Designing a minibinder against molybdopterin molybdenumtransferase

This site on molybdopterin molybdenumtransferase from Mycobacteriales posed a mixed chemical problem. Nonpolar side chains lay beside arginines and a lysine, while a β-strand offered backbone hydrogen bonds, so a binder had to cover hydrophobic surface without stranding polar groups.

Target sequence: MNRVGIVSNDPTELGEIVEGQLNRAEVVVIAGGVGGAAAEAVRSVLSELGEMEVVRVAMHPGSVQGFGQLGRDGVPTFLLPANPVSALVVFEVMVRPLIRLSLGKRHPMRRIVSARTLSPITSVAGRKGYLRGQLMRDQDSGEYLVQALGGAPGASSHLLATLAEANCLVVVPTGAEQIRTGEIVDVAFLAQHG

Starting binder: DDDDDDEEEEIEEELLDFVAEAIEEYSGGGSSDFVLVFFFRLNRRTFSYFVEIIFFGDDKITEVIRVHFSSSGVRIRRQ

The predicted pose of the binder on its target:
């Protein structure tokens, strides 16, 4: 592994590296480009390389995000929230499908199935919800079941251990604030389903 | 035919899943001092996909990782 350059305590170093890579990149994604302590510095640096816009999308989490184009070639650049859950959701919902569409994929979106929720789900009114969860298939019935992560305290300790990693996003419609145990919800598969 | 499409392009899915995991793992939940910059270089014709990841925190670059996804496997280089 070769060492790269001299480490600098100057935000200008980020701008120099981004500018140097733009000729070779088709997409740039910046996690922590909005909502974090470094976000203003990042956006200031990027404003010298192109036009960036911070927008509010009617989704939860991750409503505040950024998009723009950098360099002479107008390289698409996405600014994701600093919070890791929010950043993951925005990447999966907004960025990944666009990258796959640009590569000519016939199915750019994650696979969506209907699942019965094992617990109540609460979301934010007026926004489409994307909540991390554990998707399972009932061996006897073939039915999809989902447990949203961040459920009520007091679940079995070994159940909590098995929910350490999400494999899906529960999709909560904009008009729904609460979904009761046993109701049907749409879920998008995440990594490790194939 | 849907079956033919299912046999293709798993390499870019591996890249995108790797990036999603990196975002979740390396973004600080209680700390907003770090920024991860991902540069995607994607060549569909040769199935050669790169992502370069730059970790920026405390006003300095702390790590640079380049990951190459191809039909021959995945190669990771730290710098």
């Amino acid at each position: 592994m070769n060492r790269v350059g001299i480490v600098s305590n100057d935000p200008t170093e980020l701008g120099e590296i981004v500018e140097g890579q733009l000729n070779r990149a088709e997409v740039v994604v910046i996690a922590g480009g909005v909502g974090g302590a470094a976000a203003e510095a990042v956006r200031s640096v990027l404003s010298e390389l192109g036009e960036m816009e911070v927008v509010r999308v009617a989704m939860h989490p991750g409503s505040v995000q950024g998009f723009g184009q950098l360099g002479r070639d107008g390289v698409p650049t996405f600014l994701l929230p600093a919070n890791p859950v929010s950043a993951l959701v925005v990447f999966e919902v907004m960025v990944r499908p666009l990258i796959r569409l640009s590569l000519g994929k016939r199915h750019p979106m994650r696979r969506i199935v209907s699942a019965r929720t094992l617990s109540p789900i609460t979301s934010v009114a007026g926004r489409k919800g994307y909540l991390r969860g554990q998707l399972m298939r009932d061996q006897d019935s073939g039915e999809y079941l989902v447990q949203a992560l961040g459920g009520a305290p007091g679940a079995s300790s070994h159940l909590l251990a098995t929910l350490a990693e999400a494999n899906c996003l529960v999709v909560v419609p904009t008009g729904a604030e609460q979904i009761r145990t046993g109701e049907i919800v749409d879920v998008a598969f995440l990594a490790q389903h194939g | 035919d849907d079956d033919d499409d299912d046999e293709e392009e798993e390499i870019e899915e591996e890249l995108l899943d790797f990036v999603a995991e990196a975002i979740e793992e390396y973004s600080g939940g209680g700390s907003s001092d770090f920024v991860l910059v991902f540069f995607f270089r994607l060549n569909r014709r040769t199935f050669s996909y790169f992502v370069e990841i730059i970790f920026f925190g405390d006003d300095k670059i702390t790590e640079v990782i380049r990951v190459h996804f191809s039909s021959s496997g995945v190669r990771i280089r730290r710098q």

The 79-residue binder began with its helix against the target's helices and its first strand paired with the target's strand. All structures were modelled, and each verdict came from a computed assessment of the interface, with no affinity measured. Replacements were made in the binder in pairs, so their individual effects could only be inferred.

1. E13M/I23V gave a much lower predicted affinity than the start. In the binder's helix, Glu13 had formed a salt bridge with target Arg100, whereas neutral methionine lay against target Ala191. The shorter Val23 met target Pro84 instead of Ala87 and Phe91. The binder shifted, plausibly because both an ionic and a hydrophobic anchor had changed.

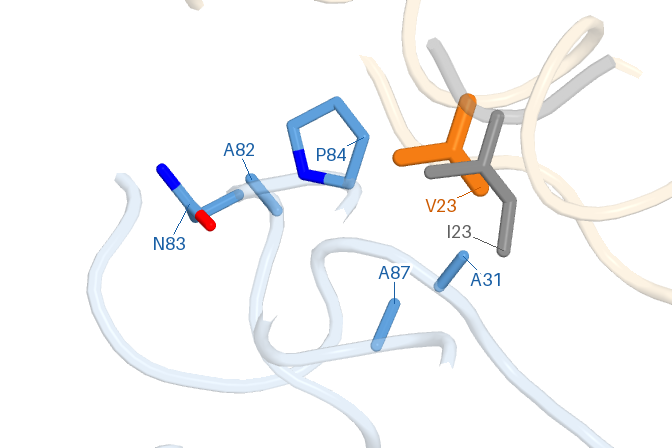
I23V near target Pro84 and Ala87, with the old binder overlaid on the new pose, the old side chain gray, the new one orange and target residues blue. Only one of the repeated predictions is pictured each time, with dashes for its possible hydrogen bonds; a bond that most other predictions lack is treated as absent in the text.

2. With E12L/K60G, predicted affinity was higher, and this mutant became the running best. Helix residue Leu12 gave up glutamate's salt bridge to target Arg100 but still covered Leu103 and Lys105, whose hydrocarbon portions probably suited leucine. In a binder loop, Gly60 only grazed target Asn9, where lysine had rested on Val7. Binder Glu13 also gained a salt bridge to target Arg96.

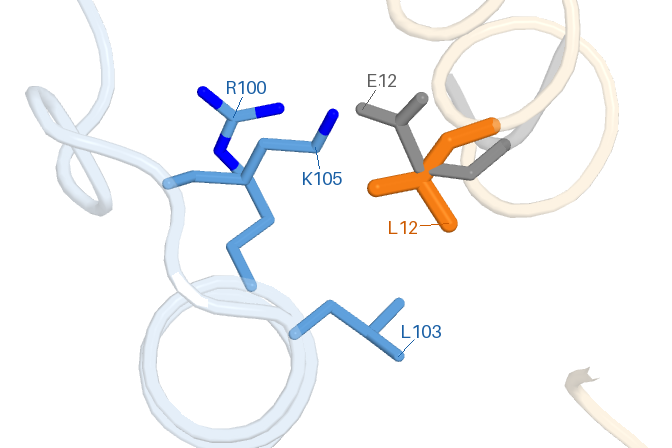
E12L beside target Arg100, Leu103 and Lys105.

3. Predicted affinity was far lower for D17M/V19Y. Binder Asp17 had paired with target Arg110, and binder Val19 had sat against target Phe91. The mutant could not be placed reliably, leaving its contacts unknown. Removing the helix's charge or crowding the phenylalanine with tyrosine could each have contributed.

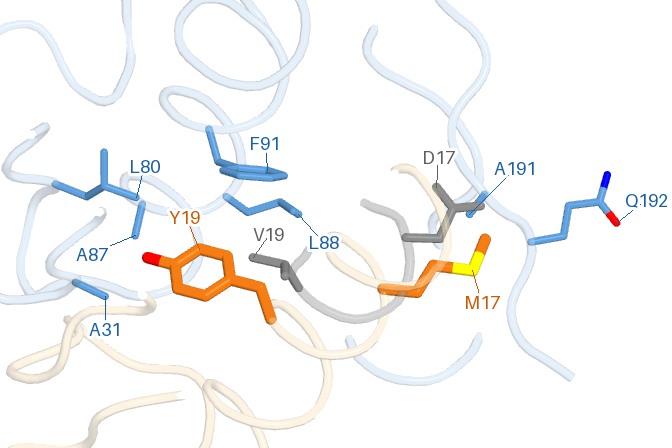
D17M/V19Y superimposed on the earlier pose, near target Phe91 and Ala191.

4. L42V/R44A lowered predicted affinity. At the end of the binder's first strand, Leu42 and loop residue Arg44 had both touched target Leu103, with hydrogen bonds to target Glu26 and the Leu103 backbone, respectively. Valine only brushed Glu26, alanine made no lasting contact, and the pose moved. This corner seemed to need longer side chains.

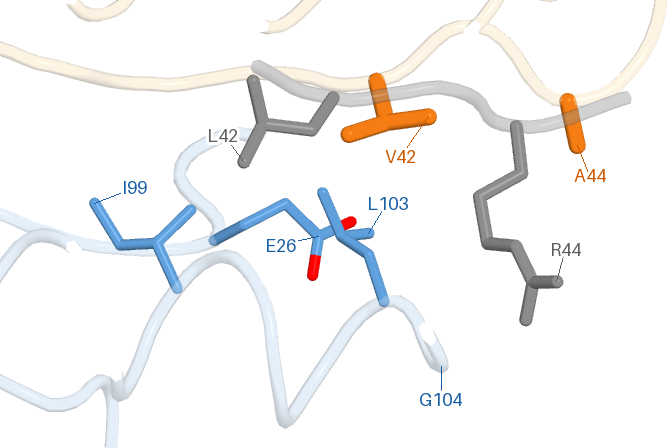
L42V/R44A near target Glu26, Ile99 and Leu103.

5. For L16Q/R44L, predicted affinity was much lower. Helix residue Leu16 had nestled against target Arg96, Ile99 and Arg100, and binder Arg44 had hydrogen-bonded to the backbone of target Leu103. No dependable pose emerged. Glutamine may have suited the hydrocarbon surface poorly, and a leucine side chain could not replace arginine's hydrogen bond.

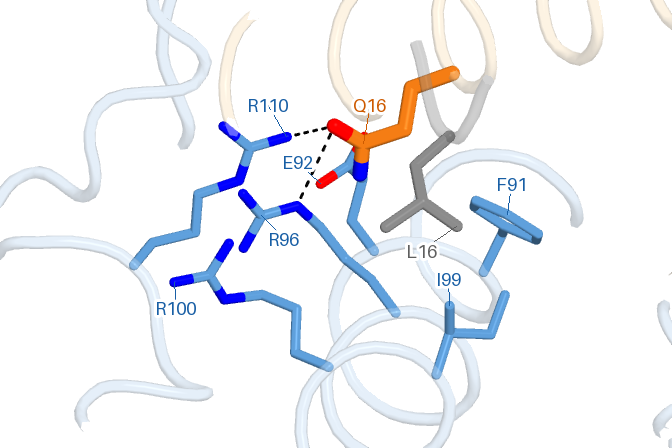
L16Q among target Arg96, Ile99 and Arg100.

6. E13K/E21P left predicted affinity far below the running best. Binder Glu13 had engaged target Arg96, Arg100 and Arg110; lysine instead paired with target Glu165 in a displaced pose, consistent with repulsion from the arginines. Binder position 21 had no persistent contact before or after, but proline could have disrupted the helix.

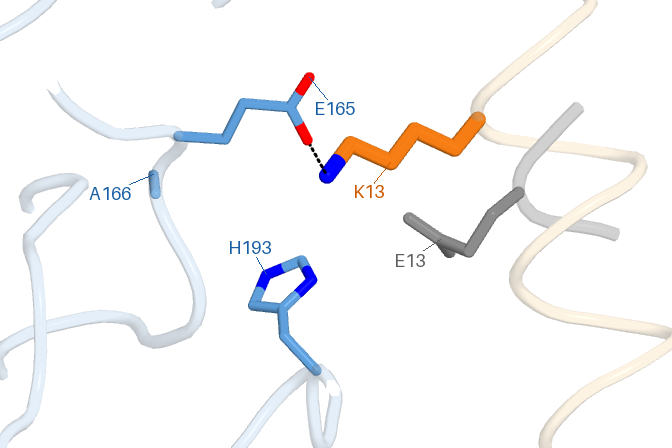
E13K near target Glu165, with the old binder overlaid on the new pose.

7. Predicted affinity fell steeply with D17Y/I23Y. Binder Tyr17 lay on target Leu160, without aspartate's bridge to Arg110. Binder Tyr23 left isoleucine's place against target Ala87, Leu88 and Phe91 for Ala82, Pro84 and Leu159, hydrogen-bonding to the Ala82 backbone. The binder moved, perhaps to accommodate the rings, and its Leu12 lost target Leu103 and Lys105.

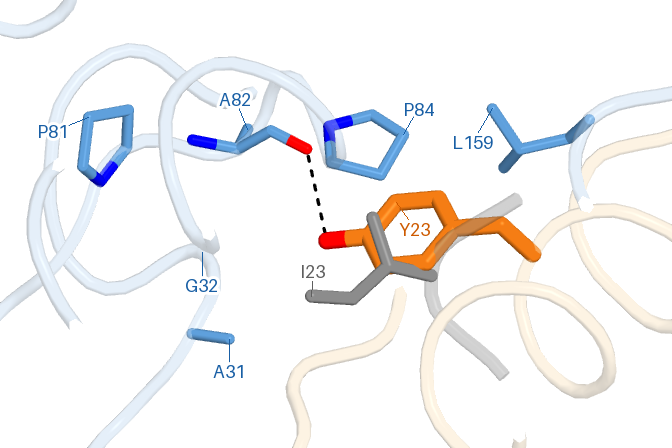
I23Y near target Ala82, Pro84 and Leu159, with the old binder overlaid on the new pose.

8. E9D/E24K left predicted affinity essentially unchanged and was not carried forward. The binder's shorter Asp9 kept the salt bridge to target Lys105 but not Arg100. Binder Lys24 still lay against target Leu88, although glutamate's bridge to Arg132 was gone. Those bridges appeared dispensable, though a new one between binder Asp17 and target Arg96 may have compensated.

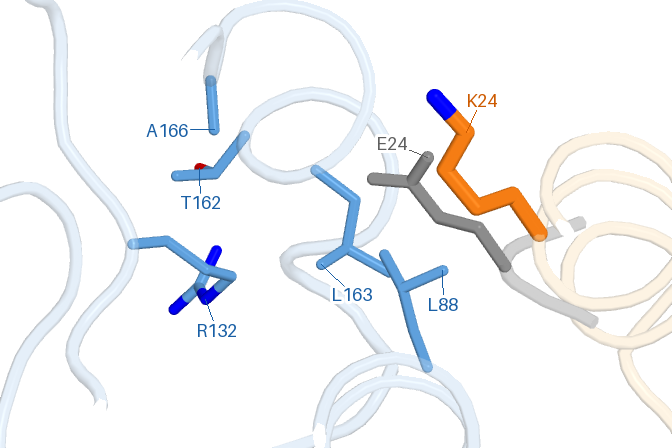
E24K beside target Leu88 and Arg132.

9. A much lower predicted affinity followed E13V/F38W. Binder Val13 scarcely reached the target arginines that glutamate had paired with. In the binder's strand, Trp38 touched target Val28 and Val29 but lacked phenylalanine's backbone hydrogen bond to Val29, and binder Phe40 lost its own to target Val27. The larger ring may have loosened the strand pairing.

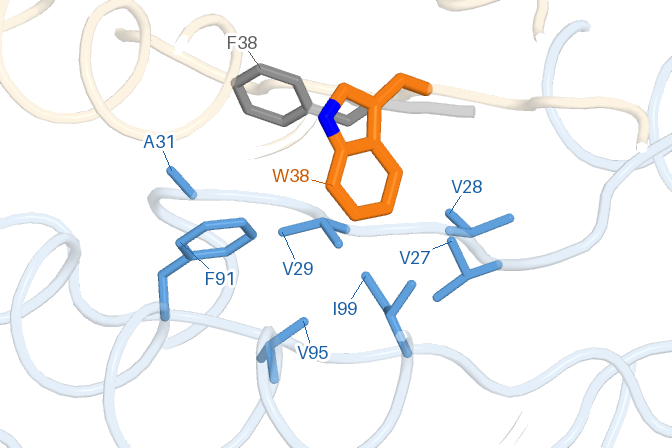
F38W near target Val27, Val28 and Val29.

10. E13Q/D17N made predicted affinity far lower. The amides kept roughly the shapes of the binder's acids while removing their charges. Gln13 only skimmed target Arg110 and Ala191, Asn17 only skimmed target Leu160, and their former arginine salt bridges vanished as the pose shifted. This conservative pair strongly suggested that charge mattered at one or both positions.

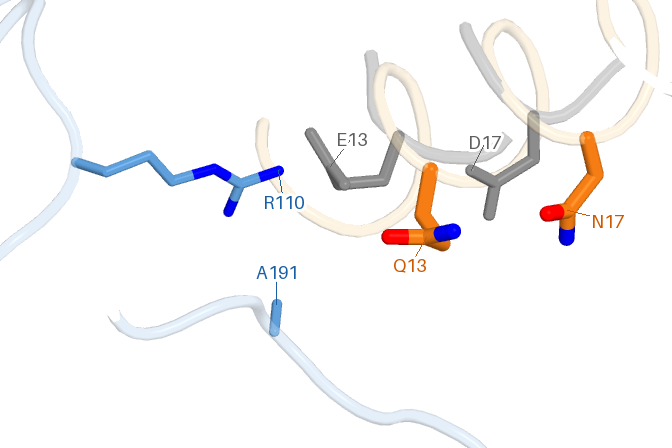
E13Q/D17N near target Arg110 and Ala191, with the old binder overlaid on the new pose.

11. With E8D/F39H, predicted affinity dropped sharply. Binder Asp8 preserved glutamate's salt bridge to target Lys105. In the binder's strand, Phe39 had covered target Val18, Gln21, Ala25 and Val28, whereas histidine touched only Gln21. The visible change was thus at position 39, where a polar ring may have fitted poorly.

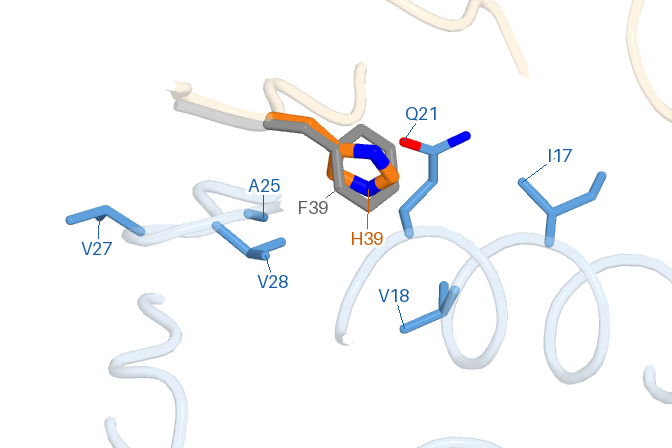
F39H near target Val18, Gln21, Ala25 and Val28.

12. Predicted affinity was lower for E24D/Y26I. Binder Asp24 retained glutamate's contact with target Leu88 and its salt bridge to Arg132, and neither tyrosine nor isoleucine at binder position 26 engaged the target consistently. The contacts did not explain the decline.

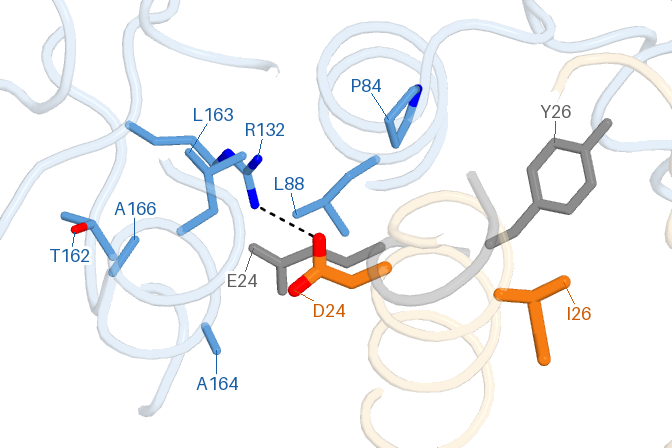
E24D/Y26I near target Leu88 and Arg132.

13. V37L/F40Y reduced predicted affinity. Binder Phe40 had lain against target Val27, Val29 and Ile99, with backbone bonds to Glu26 and Val27; tyrosine instead hydrogen-bonded to target Gln21 beside Arg24 and Ala25. Binder position 37 moved from target Ile30 to Val29, taking over a backbone bond from binder Phe38. The strand had apparently slipped, perhaps because the hydroxyl was ill suited to the nonpolar patch.

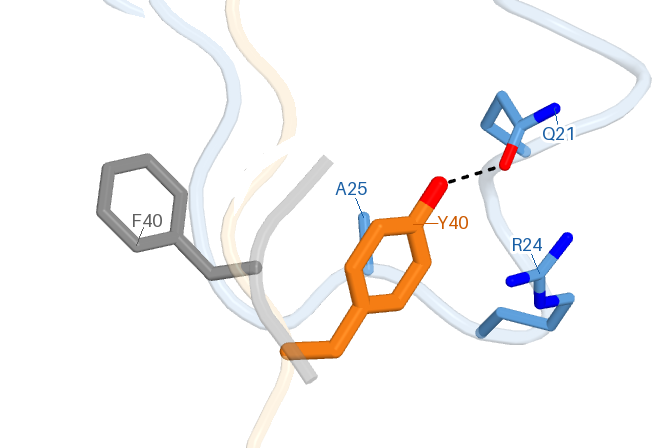
F40Y near target Gln21, Arg24 and Ala25, with the old binder overlaid on the new pose.

14. F34W/L36V gave a higher predicted affinity and became the running best, retaining E12L/K60G. At the start of the binder's strand, Phe34 had hardly reached target Ala31, whereas tryptophan spread over target Asn9, Ala38 and Ala41. Binder Val36 kept leucine's backbone bond to target Ala31. The indole's broader coverage and valine's preference for strands could both have helped.

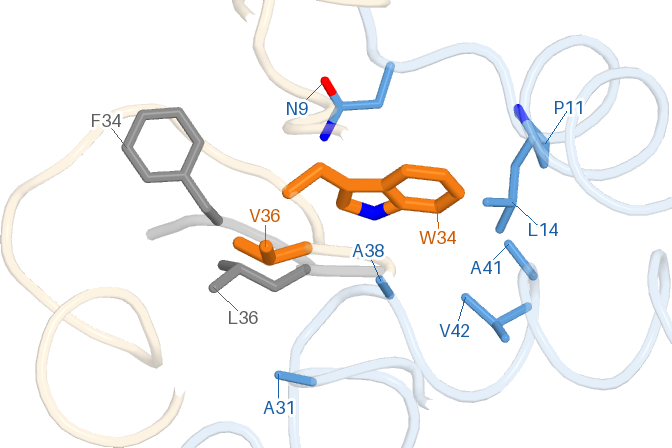
F34W/L36V near target Asn9, Ala31, Ala38 and Ala41.

15. Predicted affinity rose with F39S/L42F, which was carried forward as the running best. Binder Ser39 surrendered phenylalanine's broad nonpolar contacts but hydrogen-bonded to target Gln21, something histidine had not done. Binder Phe42 kept leucine's backbone bond to target Glu26 and extended its packing from Leu103 to Glu26 and Ile99, while binder Arg44 gained a salt bridge with Glu26. These gains may have outweighed the lost ring.

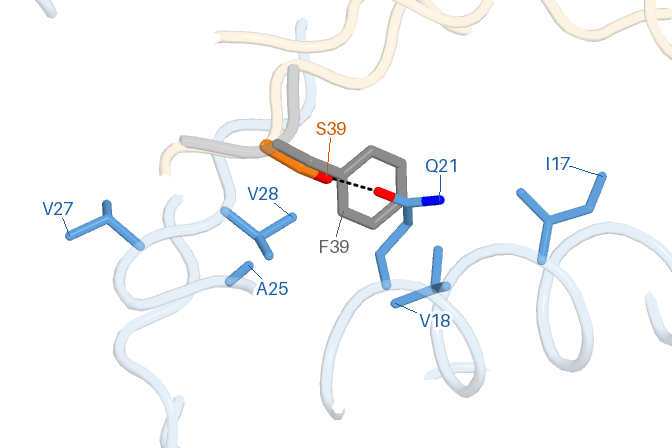
F39S near target Ile17, Val18, Gln21 and Val28.

16. The D17S/F38Q mutant had a lower predicted affinity. Binder Ser17 lost aspartate's bridge to target Arg110 and only grazed Ala191. Binder Gln38 preserved both the backbone bond and the packing against target Val29. The missing charge was the more visible explanation, although glutamine also put a polar group on nonpolar surface.

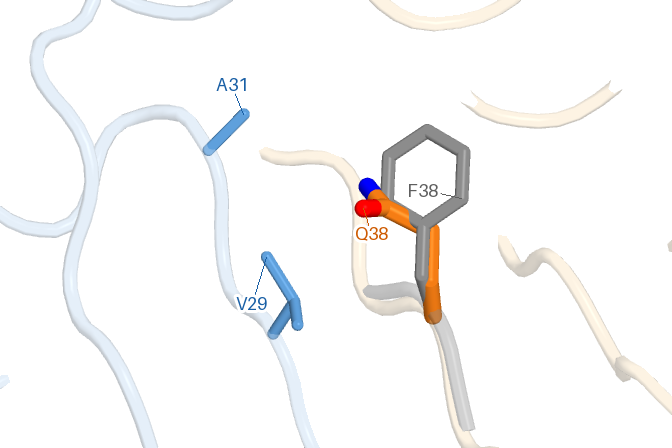
F38Q beside target Val29 and Ala31.

17. F42N/F56H brought a much lower predicted affinity. Binder Asn42 held none of phenylalanine's contacts with target Glu26, Ile99 and Leu103. On the binder's second strand, His56 kept target Glu13 but lost Leu14 and Ile17. Both replacements offered smaller, polar groups to hydrophobic patches, which probably explained the loss.

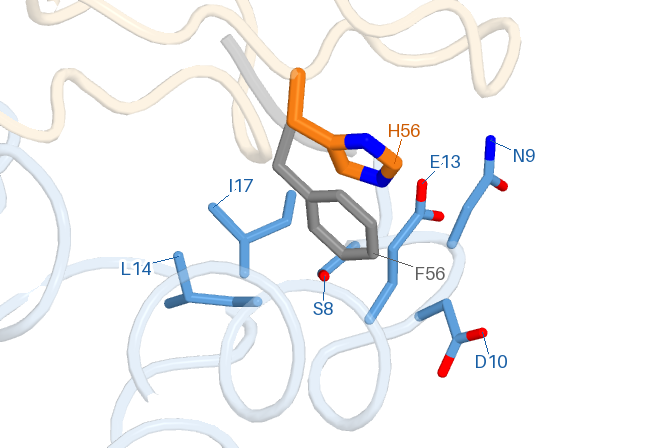
F56H near target Glu13, Leu14 and Ile17.

18. For E24L/F42L, predicted affinity was lower. Binder Leu24 lay against target Pro84, Val85 and Leu88 without the Arg132 bridge. Binder Leu42 kept its backbone bond to target Glu26 but packed only on Leu103, losing Ile99. Since the Arg132 bridge had seemed dispensable in mutant 8, the missing ring was the likelier cause.

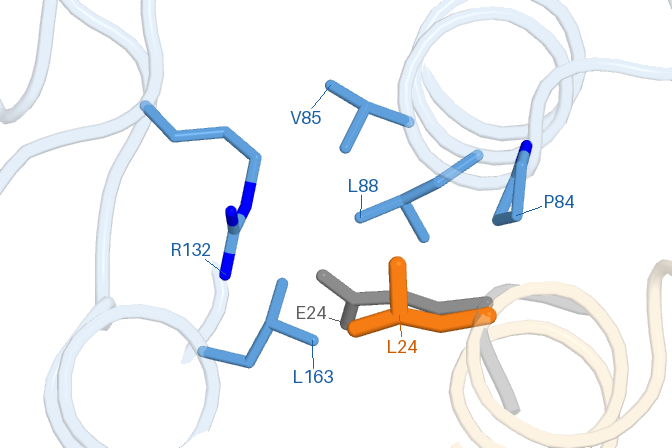
E24L near target Pro84, Val85, Leu88 and Arg132.

Mutant 15 finished as the overall best, carrying E12L/K60G/F34W/L36V/F39S/L42F. Its interface was modelled confidently, and its predicted affinity was far higher than that of the start.

Final binder: DDDDDDEEEEILEELLDFVAEAIEEYSGGGSSDWVVVFSFRFNRRTFSYFVEIIFFGDDGITEVIRVHFSSSGVRIRRQ

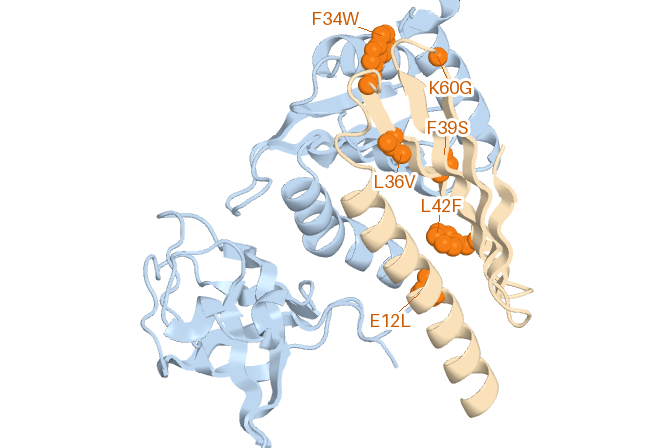
The final complex, with the target pale blue, the binder pale orange and side chains differing from the start as orange spheres.

Along the binder's helix, the predictions favored acidic Glu13 and Asp17 facing target Arg96, Arg100 and Arg110; every mutant that removed either charge fared worse. They also favored aliphatic side chains, with Leu12 against target Leu103, Leu16 against Ile99, and Val19 and Ile23 against Phe91. The helix's outlying salt bridges seemed more negotiable.

Along the binder's first strand, the predictions favored backbone pairing through positions 36, 38, 40 and 42, with phenylalanine at the last three facing target Val27, Val29, Ile99 and Leu103. The preferred design also placed Trp34 near target Asn9 and Ala38, small polar Ser39 by Gln21, Arg44 by Glu26, and Phe56 on Leu14 and Ile17. The changes to avoid, each seen only alongside another, were neutral or positive residues at the arginine cluster, bulky rings at binder positions 19 and 23, smaller side chains at 42, and polar replacements at 16, 38, 40 and 56.